# Reading the interface between a minibinder and FtsE

Target, the cell division ATP-binding protein FtsE: MPNVVEARDLSLSYEKGHTVIEKANFNIRKGEFVFITGPSGSGKSTLLKSMYGSIKPTFGLLKVGELDLNTVSTSNLQELRTHLGIVFQDYKLVNEWTVAKNVALPLMIAGYSMDLQQTQVQRLLKHVKLGDYANRYPFELSGGEQQRVGVARALAKNPMMILADEPTGNLDDYSSNVIWDLLENACVQLQTTVVVVTHKIPMVFSLPYRHLILENKGVYEVH

Starting design, a minibinder of 65 residues: MSEEEFPILKEYVVLLFKRVAKESGEPFDKEKVSKFLDENPEQLVDISLEDDAYVLKKYKKIRYS

Backbone model:
Amino acid sequence: MPNVVEARDLSLSYEKGHTVIEKANFNIRKGEFVFITGPSGSGKSTLLKSMYGSIKPTFGLLKVGELDLNTVSTSNLQELRTHLGIVFQDYKLVNEWTVAKNVALPLMIAGYSMDLQQTQVQRLLKHVKLGDYANRYPFELSGGEQQRVGVARALAKNPMMILADEPTGNLDDYSSNVIWDLLENACVQLQTTVVVVTHKIPMVFSLPYRHLILENKGVYEVH
Amino acid sequence: MSEEEFPILKEYVVLLFKRVAKESGEPFDKEKVSKFLDENPEQLVDISLEDDAYVLKKYKKIRYS
């Protein structure tokens, strides 16, 4: 399977002089499910943000898709981002918008017609078991329901890769398992590459996965 | 980004700034945020992908610059 992420001698800093990753070597292949774990402040979110170009390498190579993120143009980076889905711990839903409008955001940005947006949003909401929720607002939803809206939004354009930052960190066990099932289904049914930053891998996880640990500024694979 | 896409993403980002200002107890200055985004359209996508802590930090720079 081709690489979706390739890192060679990769170093990252979250700001000048504050290196969190040094000389990391790893890859992520198409269709893989990958957990990235480590203690608070170890650079998990920084590593995830580097994969959608929010943080540039300070040294080494980072490729996502076919793009070298050290040298990528602004326009090519923005094109890459249209093929990525992001799931945020804090949902990043806008309370002034309906559930449907929140899910439609990537489609609106991509210039989809209103008819296509409506069709896709209804399909996505049904998929995450929120089919009757289109006209509700995020403040009317539980945290687990809000995260399912976030997953629907991340899936909206059939991304090549989902990047999830602590996707169950604010959820109880039942709600967490629903989110894991949705991410697993994306990997199995759509061959989506899924990368999850989390403190803890769920005890019950049904897919083969790779596990990267952040420790002492290094990135190590657990076998 | 087309002229149709920019107003939609701008509305979303303005609302992200409004949320972080409200939750942090900061007054929300829509005019400064709108002016900043009009002057820096290349930053819309970046801000839309960032967490609330980043957005709040950006807001404070916009408001107090």

The site on FtsE had two main parts. Binder helix 1 lay along a largely hydrophobic surface formed by the target's Val94, Trp97, Leu105, Met108 and Ile109, bordered by Glu96 and Lys101. Binder helix 3, the loop after it and the start of helix 4 faced a more polar region that included the target's Lys49, Tyr52, Gln78, Arg81 and Asp90. Target Lys92 lay between the two parts.

All structures were computed, and so was every verdict on whether an edit helped, harmed or left binding alone; nothing was measured. Each mutant was made from the best design so far and compared with it.

## The edge of helix 1

L9F was predicted to impair binding severely. Binder Leu9 had only grazed target Ile109, and with phenylalanine in its place the binder could not be positioned reliably. A larger hydrophobic side chain can sometimes tighten a loose contact, but this ring may have disturbed the packing around helix 1. The starting design was retained.

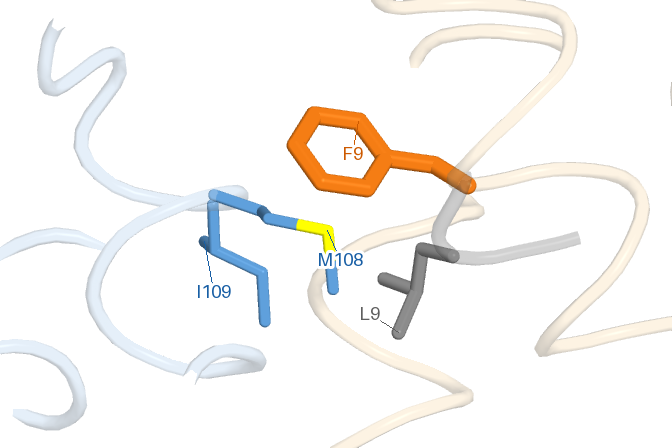
L9F is shown with the old side chain in gray, the new one in orange, and target Met108 and Ile109 in blue. Here and below, any dashes link polar atoms that lie close in one sampled model; the description keeps to bonds found in a majority of the models.

## Helix 3 and its surroundings

E42Q, in helix 3, was inferior by the score. Neither the binder's original Glu42 nor the glutamine kept a steady contact with FtsE, so direct contacts did not explain the result. The edit preserved size while removing a negative charge, which suggested a longer-range electrostatic effect or an effect within the binder.

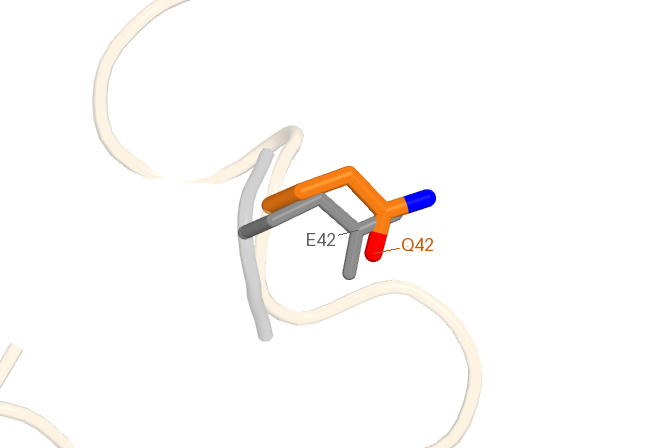
E42Q is shown on the binder, with no target residue near enough to draw.

With D46A, the modelled interface deteriorated sharply. Binder Asp46, a turn further along helix 3, had formed a salt bridge with target Arg81. Alanine has no charge to offer an arginine, and the mutant had no dependable binding pose. The ion pair probably helped hold this helix against the target.

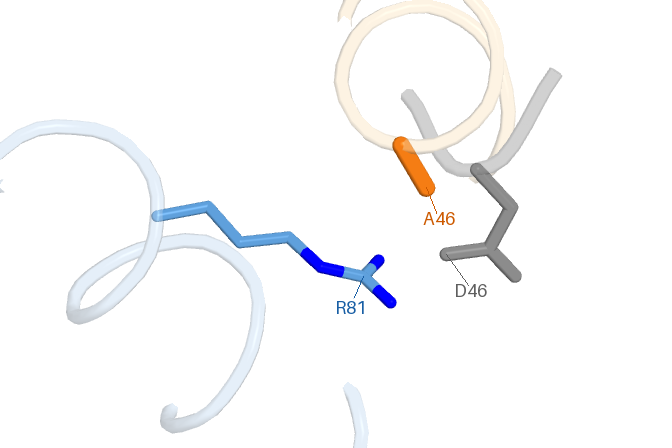
D46A is shown beside target Arg81.

## The facing sides of helices 1 and 3

Y12L was predicted to weaken binding greatly. In the middle of helix 1, binder Tyr12 had rested against target Val94, Trp97 and Leu105 while hydrogen bonding to the backbone of target Lys92. Tyrosine suits such a spot because its ring covers nonpolar surface and its hydroxyl reaches a polar partner. Leucine kept only the hydrophobic character, and the placement of the binder became uncertain.

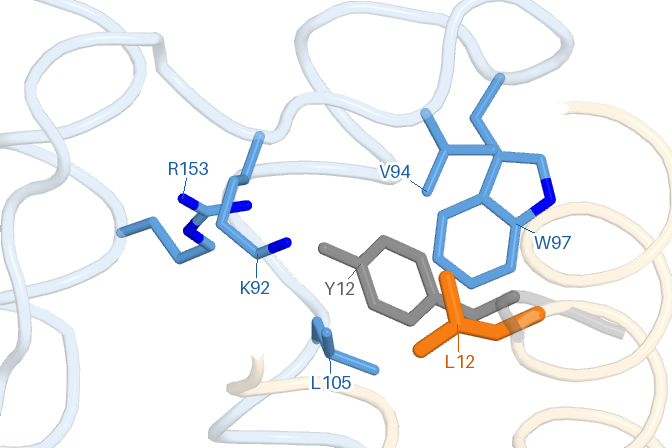
Y12L is shown among target Lys92, Val94, Trp97, Leu105 and Arg153.

E42K was far inferior by the score. Although binder Glu42 had no lasting partner on the target, lysine at this helix 3 position left the complex without a trustworthy pose. Neutralizing the charge had hurt, and reversing it hurt more. That trend fitted a preference for negative charge on a helix facing target Arg81, though no direct contact established it. The starting design remained the best so far.

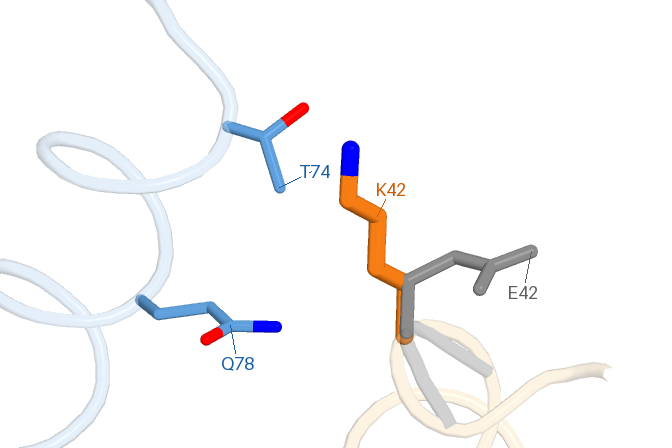
E42K is laid onto the earlier design's pose, near target Thr74 and Gln78.

## Helix 4 and the rim of the site

Y54E was predicted to improve binding. Neither tyrosine nor glutamate at this helix 4 position held a steady target contact. Elsewhere, binder Glu50 lost its salt bridge to target Lys49 and its hydrogen bond to target Ser54, so the contacts did not account for the gain. An extra acidic group in the neighborhood of target Lys49 may have been favorable even without a persistent pairing. This mutant became the best design so far, and Y54E was carried forward.

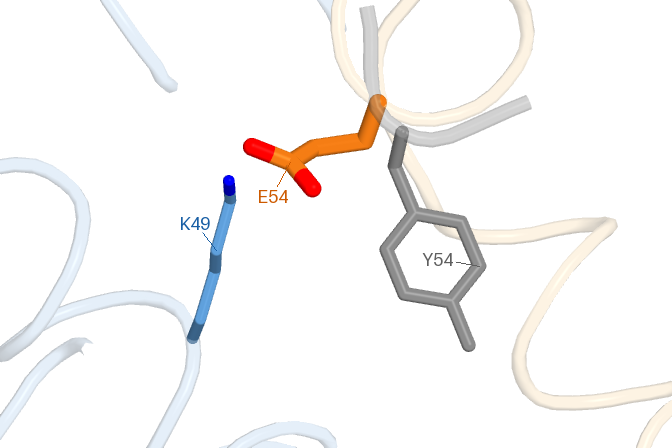
Y54E is shown with target Lys49.

L9F, now made alongside Glu54, again caused the modelled interface to deteriorate greatly. This time binder Phe9 did settle against target Ile109, which leucine had only brushed. The fuller contact did not explain the outcome, and any benefit was presumably outweighed by the cost of fitting the ring into helix 1's surroundings. Leu9 was kept.

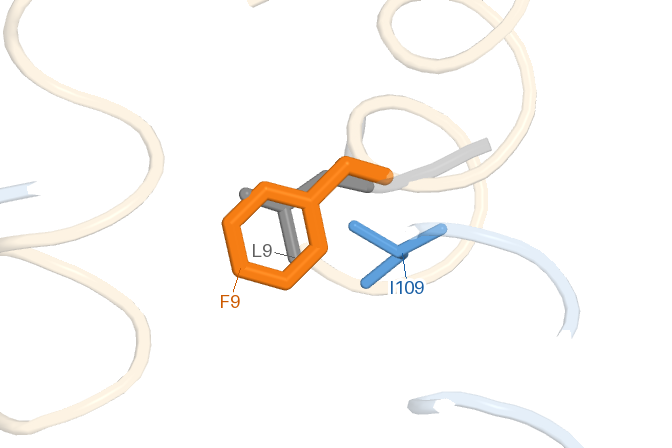
L9F is shown next to target Ile109.

## The loop after helix 3 and the helices around it

E50D was predicted to impair binding. Binder Glu50, in the loop, had made a hydrogen bond to target Lys92 through its backbone, whereas Asp50 held no steady contact. Binder Arg19 also lost its hydrogen bond to the backbone of target Leu93, and binder Val45 lost its packing against target Arg81. Since the charge was unchanged, the shorter side chain may have favored a different loop shape and shifted how the binder sat.

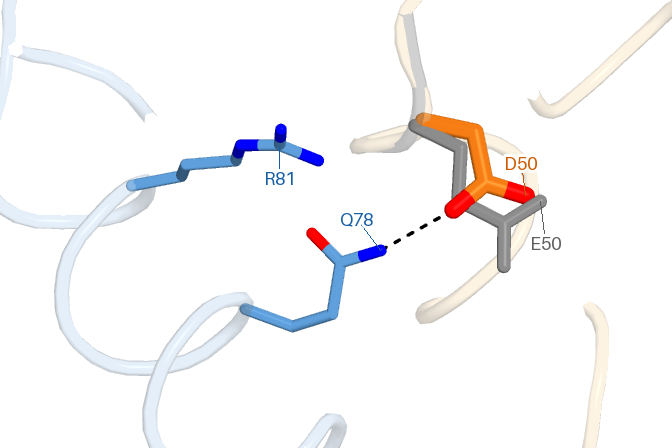
E50D is shown with target Gln78 and Arg81, with the old binder laid onto the new pose.

The mutant E5W+L15I+L49M was much inferior by the score. On helix 1, binder Glu5 had lain against target Ile109, and binder Leu15 against target Val94, Glu96 and Trp97. On helix 3, Leu49 had packed against target Tyr52 and Arg81. The mutant yielded no reliable arrangement from which to read new contacts. Isoleucine and methionine preserve leucine's hydrophobicity but alter its shape, and tryptophan adds considerable bulk, so any of the edits could have spoiled the fit.

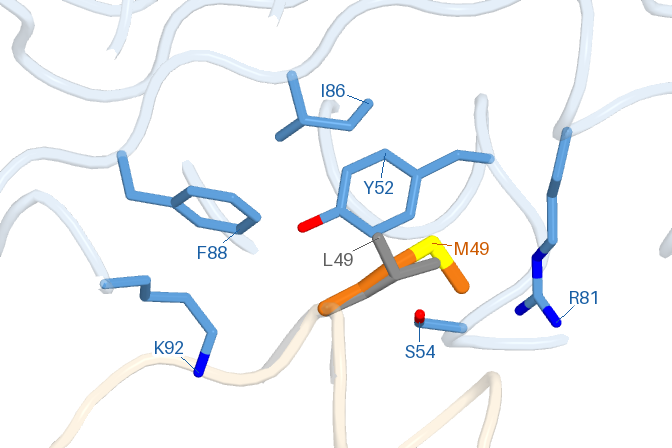
L49M is laid onto the earlier design's pose, among target residues including Tyr52, Arg81, Ile86 and Phe88.

Y12L+D46I+D52I was predicted to weaken binding drastically. It removed the binder's Tyr12 ring and hydroxyl along with the Asp46 carboxylate that paired with target Arg81, and no convincing pose remained. Binder Asp52, in helix 4, had sat close to the like-charged target Asp90, so replacing it might have eased some repulsion. Any such benefit was impossible to see beside edits at two positions that had already proved sensitive.

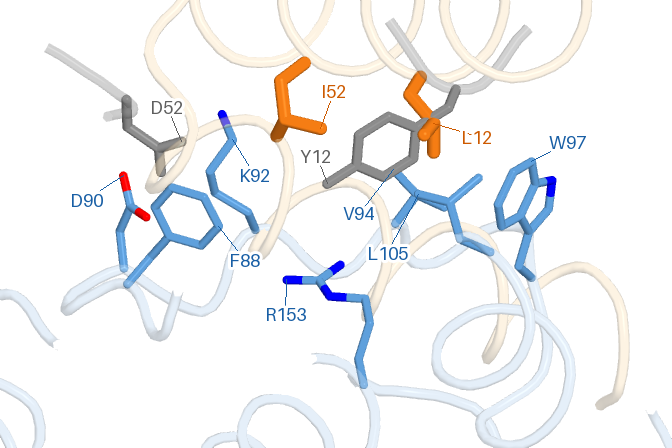
Y12L and D52I are laid onto the earlier design's pose, with target residues including Asp90, Lys92, Val94 and Trp97.

The modelled interface also deteriorated severely with L15Y+L49E+E50R. Binder Leu15 had fitted against the target's loop around Trp97, binder Leu49 against target Tyr52 and Arg81, and the binder's Glu50 backbone had bonded to target Lys92. The mutant could not be placed with confidence. A bulkier ring at position 15, a charge in the packing site at 49, and an arginine near the target's lysines were all plausible causes, but none was isolated.

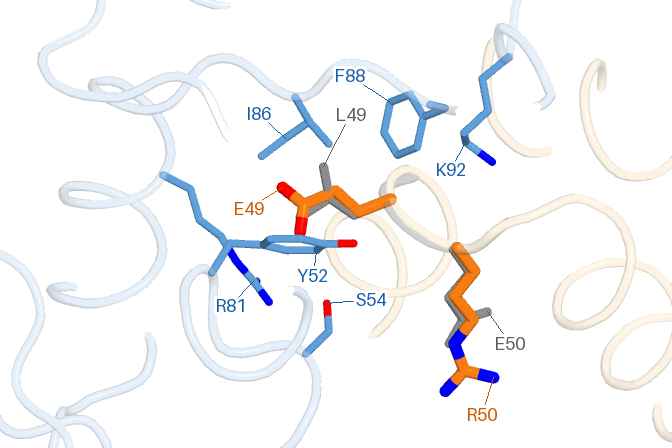
L49E and E50R are laid onto the earlier design's pose, with target residues including Tyr52, Ser54, Arg81 and Lys92.

## The packing surfaces of helices 1 and 3

Y12L alone, made in the design carrying Glu54, was far inferior by the score. Binder Tyr12 had still been bonded to the backbone of target Lys92 and nestled against target Val94, Trp97 and Leu105, and leucine again left the pose unresolved. The change in helix 4 had apparently not made this tyrosine dispensable.

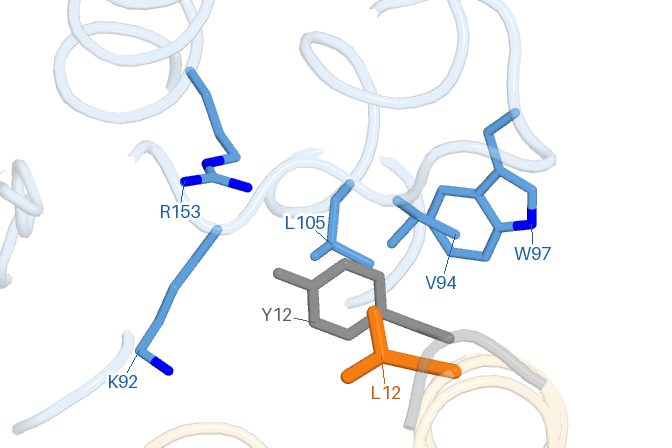
Y12L is shown with target Lys92, Val94, Trp97, Leu105 and Arg153 around it.

V45N was predicted to impair binding greatly. Binder Val45, in helix 3, had packed against target Gln78 and Arg81, and with asparagine no clear binding pose emerged. Although both target residues have polar tips, their side chains also contain methylene groups that a small hydrophobic residue can cover. Asparagine was probably a poor match for that surface, and Y54E remained the only edit retained.

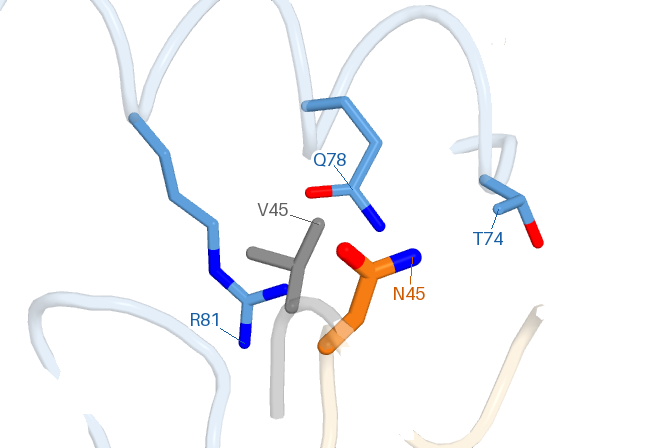
V45N is laid onto the earlier design's pose, beside target Thr74, Gln78 and Arg81.

## Along helix 1 and across to the loop

With S24A, the modelled interface improved. Binder position 24 lay toward the end of helix 1, and neither serine nor alanine made steady contact with FtsE, so the contacts offered no explanation. Alanine favors helical structure more than serine does, and it may have steadied the helix that carried much of the binding surface. S24A joined Y54E in the best design so far.

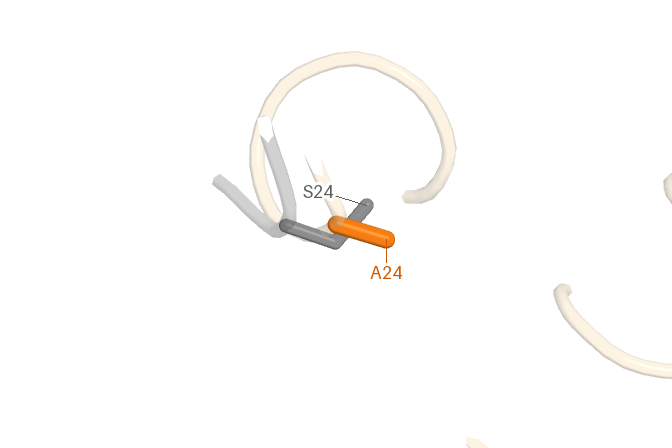
S24A is shown on the binder, with no target residue close enough to appear.

Y12I+L15F+D51Y was predicted to weaken binding severely. Binder Tyr12 and Leu15 had shared the surface around target Val94 and Trp97, while binder Asp51, in the loop, had formed a salt bridge with target Lys49. The mutant lacked both the hydroxyl at position 12 and the charge at 51, added bulk at 15, and had no well-defined pose. Losing Tyr12 might have been enough, judging from Y12L, but the separate effects were unknown. These edits were dropped.

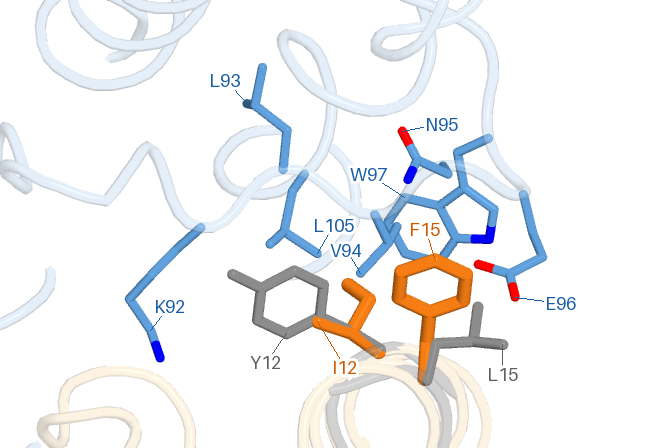
Y12I and L15F are laid onto the earlier design's pose, with target residues including Lys92, Val94, Glu96 and Trp97.

E5V+E50M+V55L was superior by the score. On helix 1, binder Val5 packed against target Ile109 as glutamate had, now giving that hydrophobic residue a nonpolar partner. In the loop, Met50 kept the backbone hydrogen bond to target Lys92, which needs no side-chain charge. On helix 4, Leu55 lightly touched target Lys92, where valine had made no steady contact.

Other contacts shifted too. Binder Ser48 gained a backbone hydrogen bond to target Lys92, and binder Glu54 gained a salt bridge with target Lys49. Packing was lost between binder Leu16 and target Val94, and between binder Leu49 and target Ile86. No single edit could be credited, and all three were carried forward in the new best design so far.

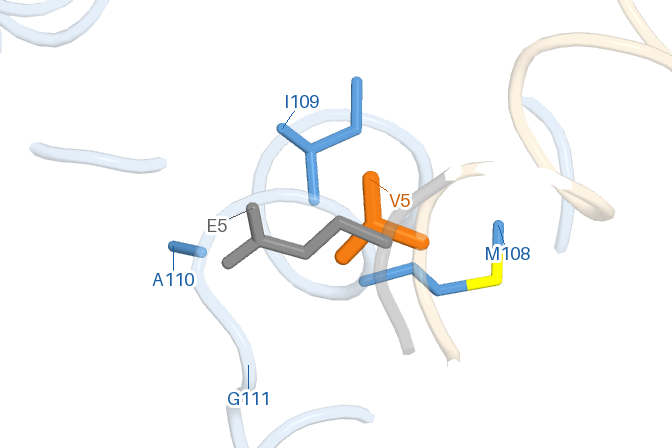
E5V is shown with target Met108, Ile109, Ala110 and Gly111.

## Helix 1 and the surface around target Trp97

E11D made the modelled interface deteriorate sharply. Binder Glu11 had both hydrogen bonded to and packed against target Trp97, and it had formed a salt bridge with target Lys101. Asp11 sustained none of these contacts. It carried the same charge on a side chain one methylene shorter, so lost reach was the likely cause. Glu11 was kept.

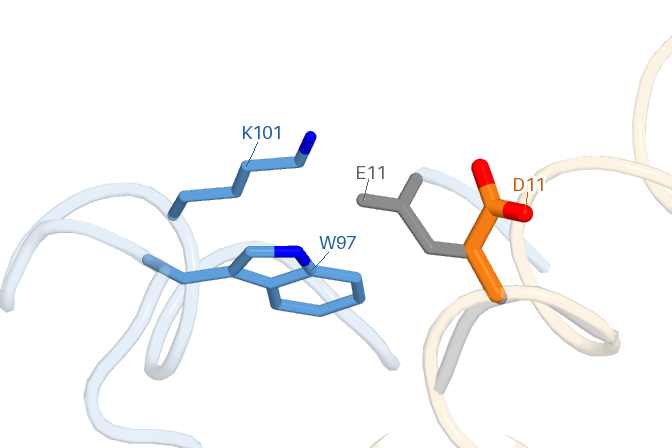
E11D is shown with target Trp97 and Lys101.

I8T+Y12W+K18E was predicted to impair binding heavily. Binder Ile8 had packed against target Met108, binder Tyr12 had linked the hydrophobic surface to the backbone of target Lys92, and binder Lys18 had paired with target Glu96. The mutant's position on FtsE was uncertain. Threonine offered less nonpolar surface, tryptophan could not reproduce tyrosine's hydroxyl, and glutamate would face a like charge. Each could have contributed, and none was kept.

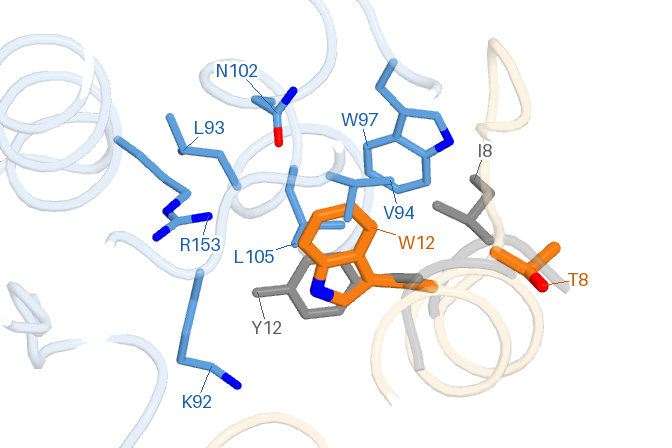
Y12W and I8T are laid onto the earlier design's pose, with target residues including Lys92, Val94, Trp97 and Leu105.

## The whole interface

The best design overall carried E5V+S24A+E50M+Y54E+V55L. It was far superior to the starting design by the score, and its interface was predicted with confidence.

Final design: MSEEVFPILKEYVVLLFKRVAKEAGEPFDKEKVSKFLDENPEQLVDISLMDDAELLKKYKKIRYS

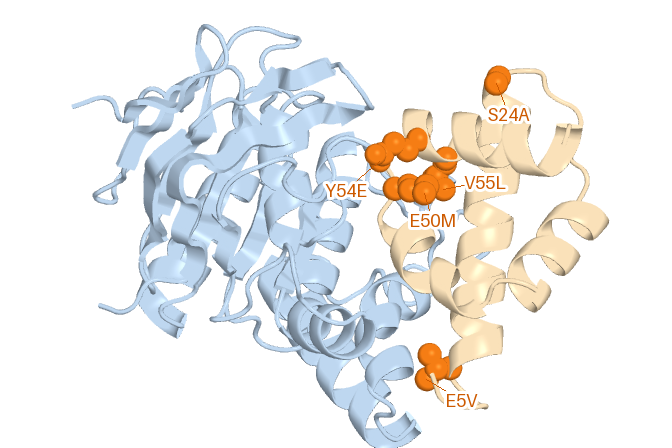
The final complex is shown with FtsE in pale blue, the binder in pale orange, and the side chains that differ from the start as orange spheres.

On binder helix 1, the predictions favored tyrosine at position 12, covering target Val94, Trp97 and Leu105 while bonding to the Lys92 backbone. They also favored glutamate at 11, long enough to reach target Trp97 and Lys101. Aliphatic residues at binder positions 5, 8 and 15, and a lysine at 18 opposite target Glu96, completed this face, although those positions were only edited in combinations.

On helix 3, the predictions favored a small hydrophobic residue at 45 and an aspartate at 46 for target Arg81, with binder Leu49 lying against target Tyr52 and Arg81. In the best design, the binder's backbone at 48 and 50 engaged target Lys92, and its acidic residues at 51 and 54 paired with target Lys49. Away from steady contacts, glutamate was preferred at binder position 42 and alanine at 24.

The changes to avoid, by these predictions, were replacing the binder's Tyr12, shortening Glu11 or Glu50 to aspartate, removing the negative charge at 42 or 46, putting a polar amide at 45, and enlarging Leu9 to phenylalanine.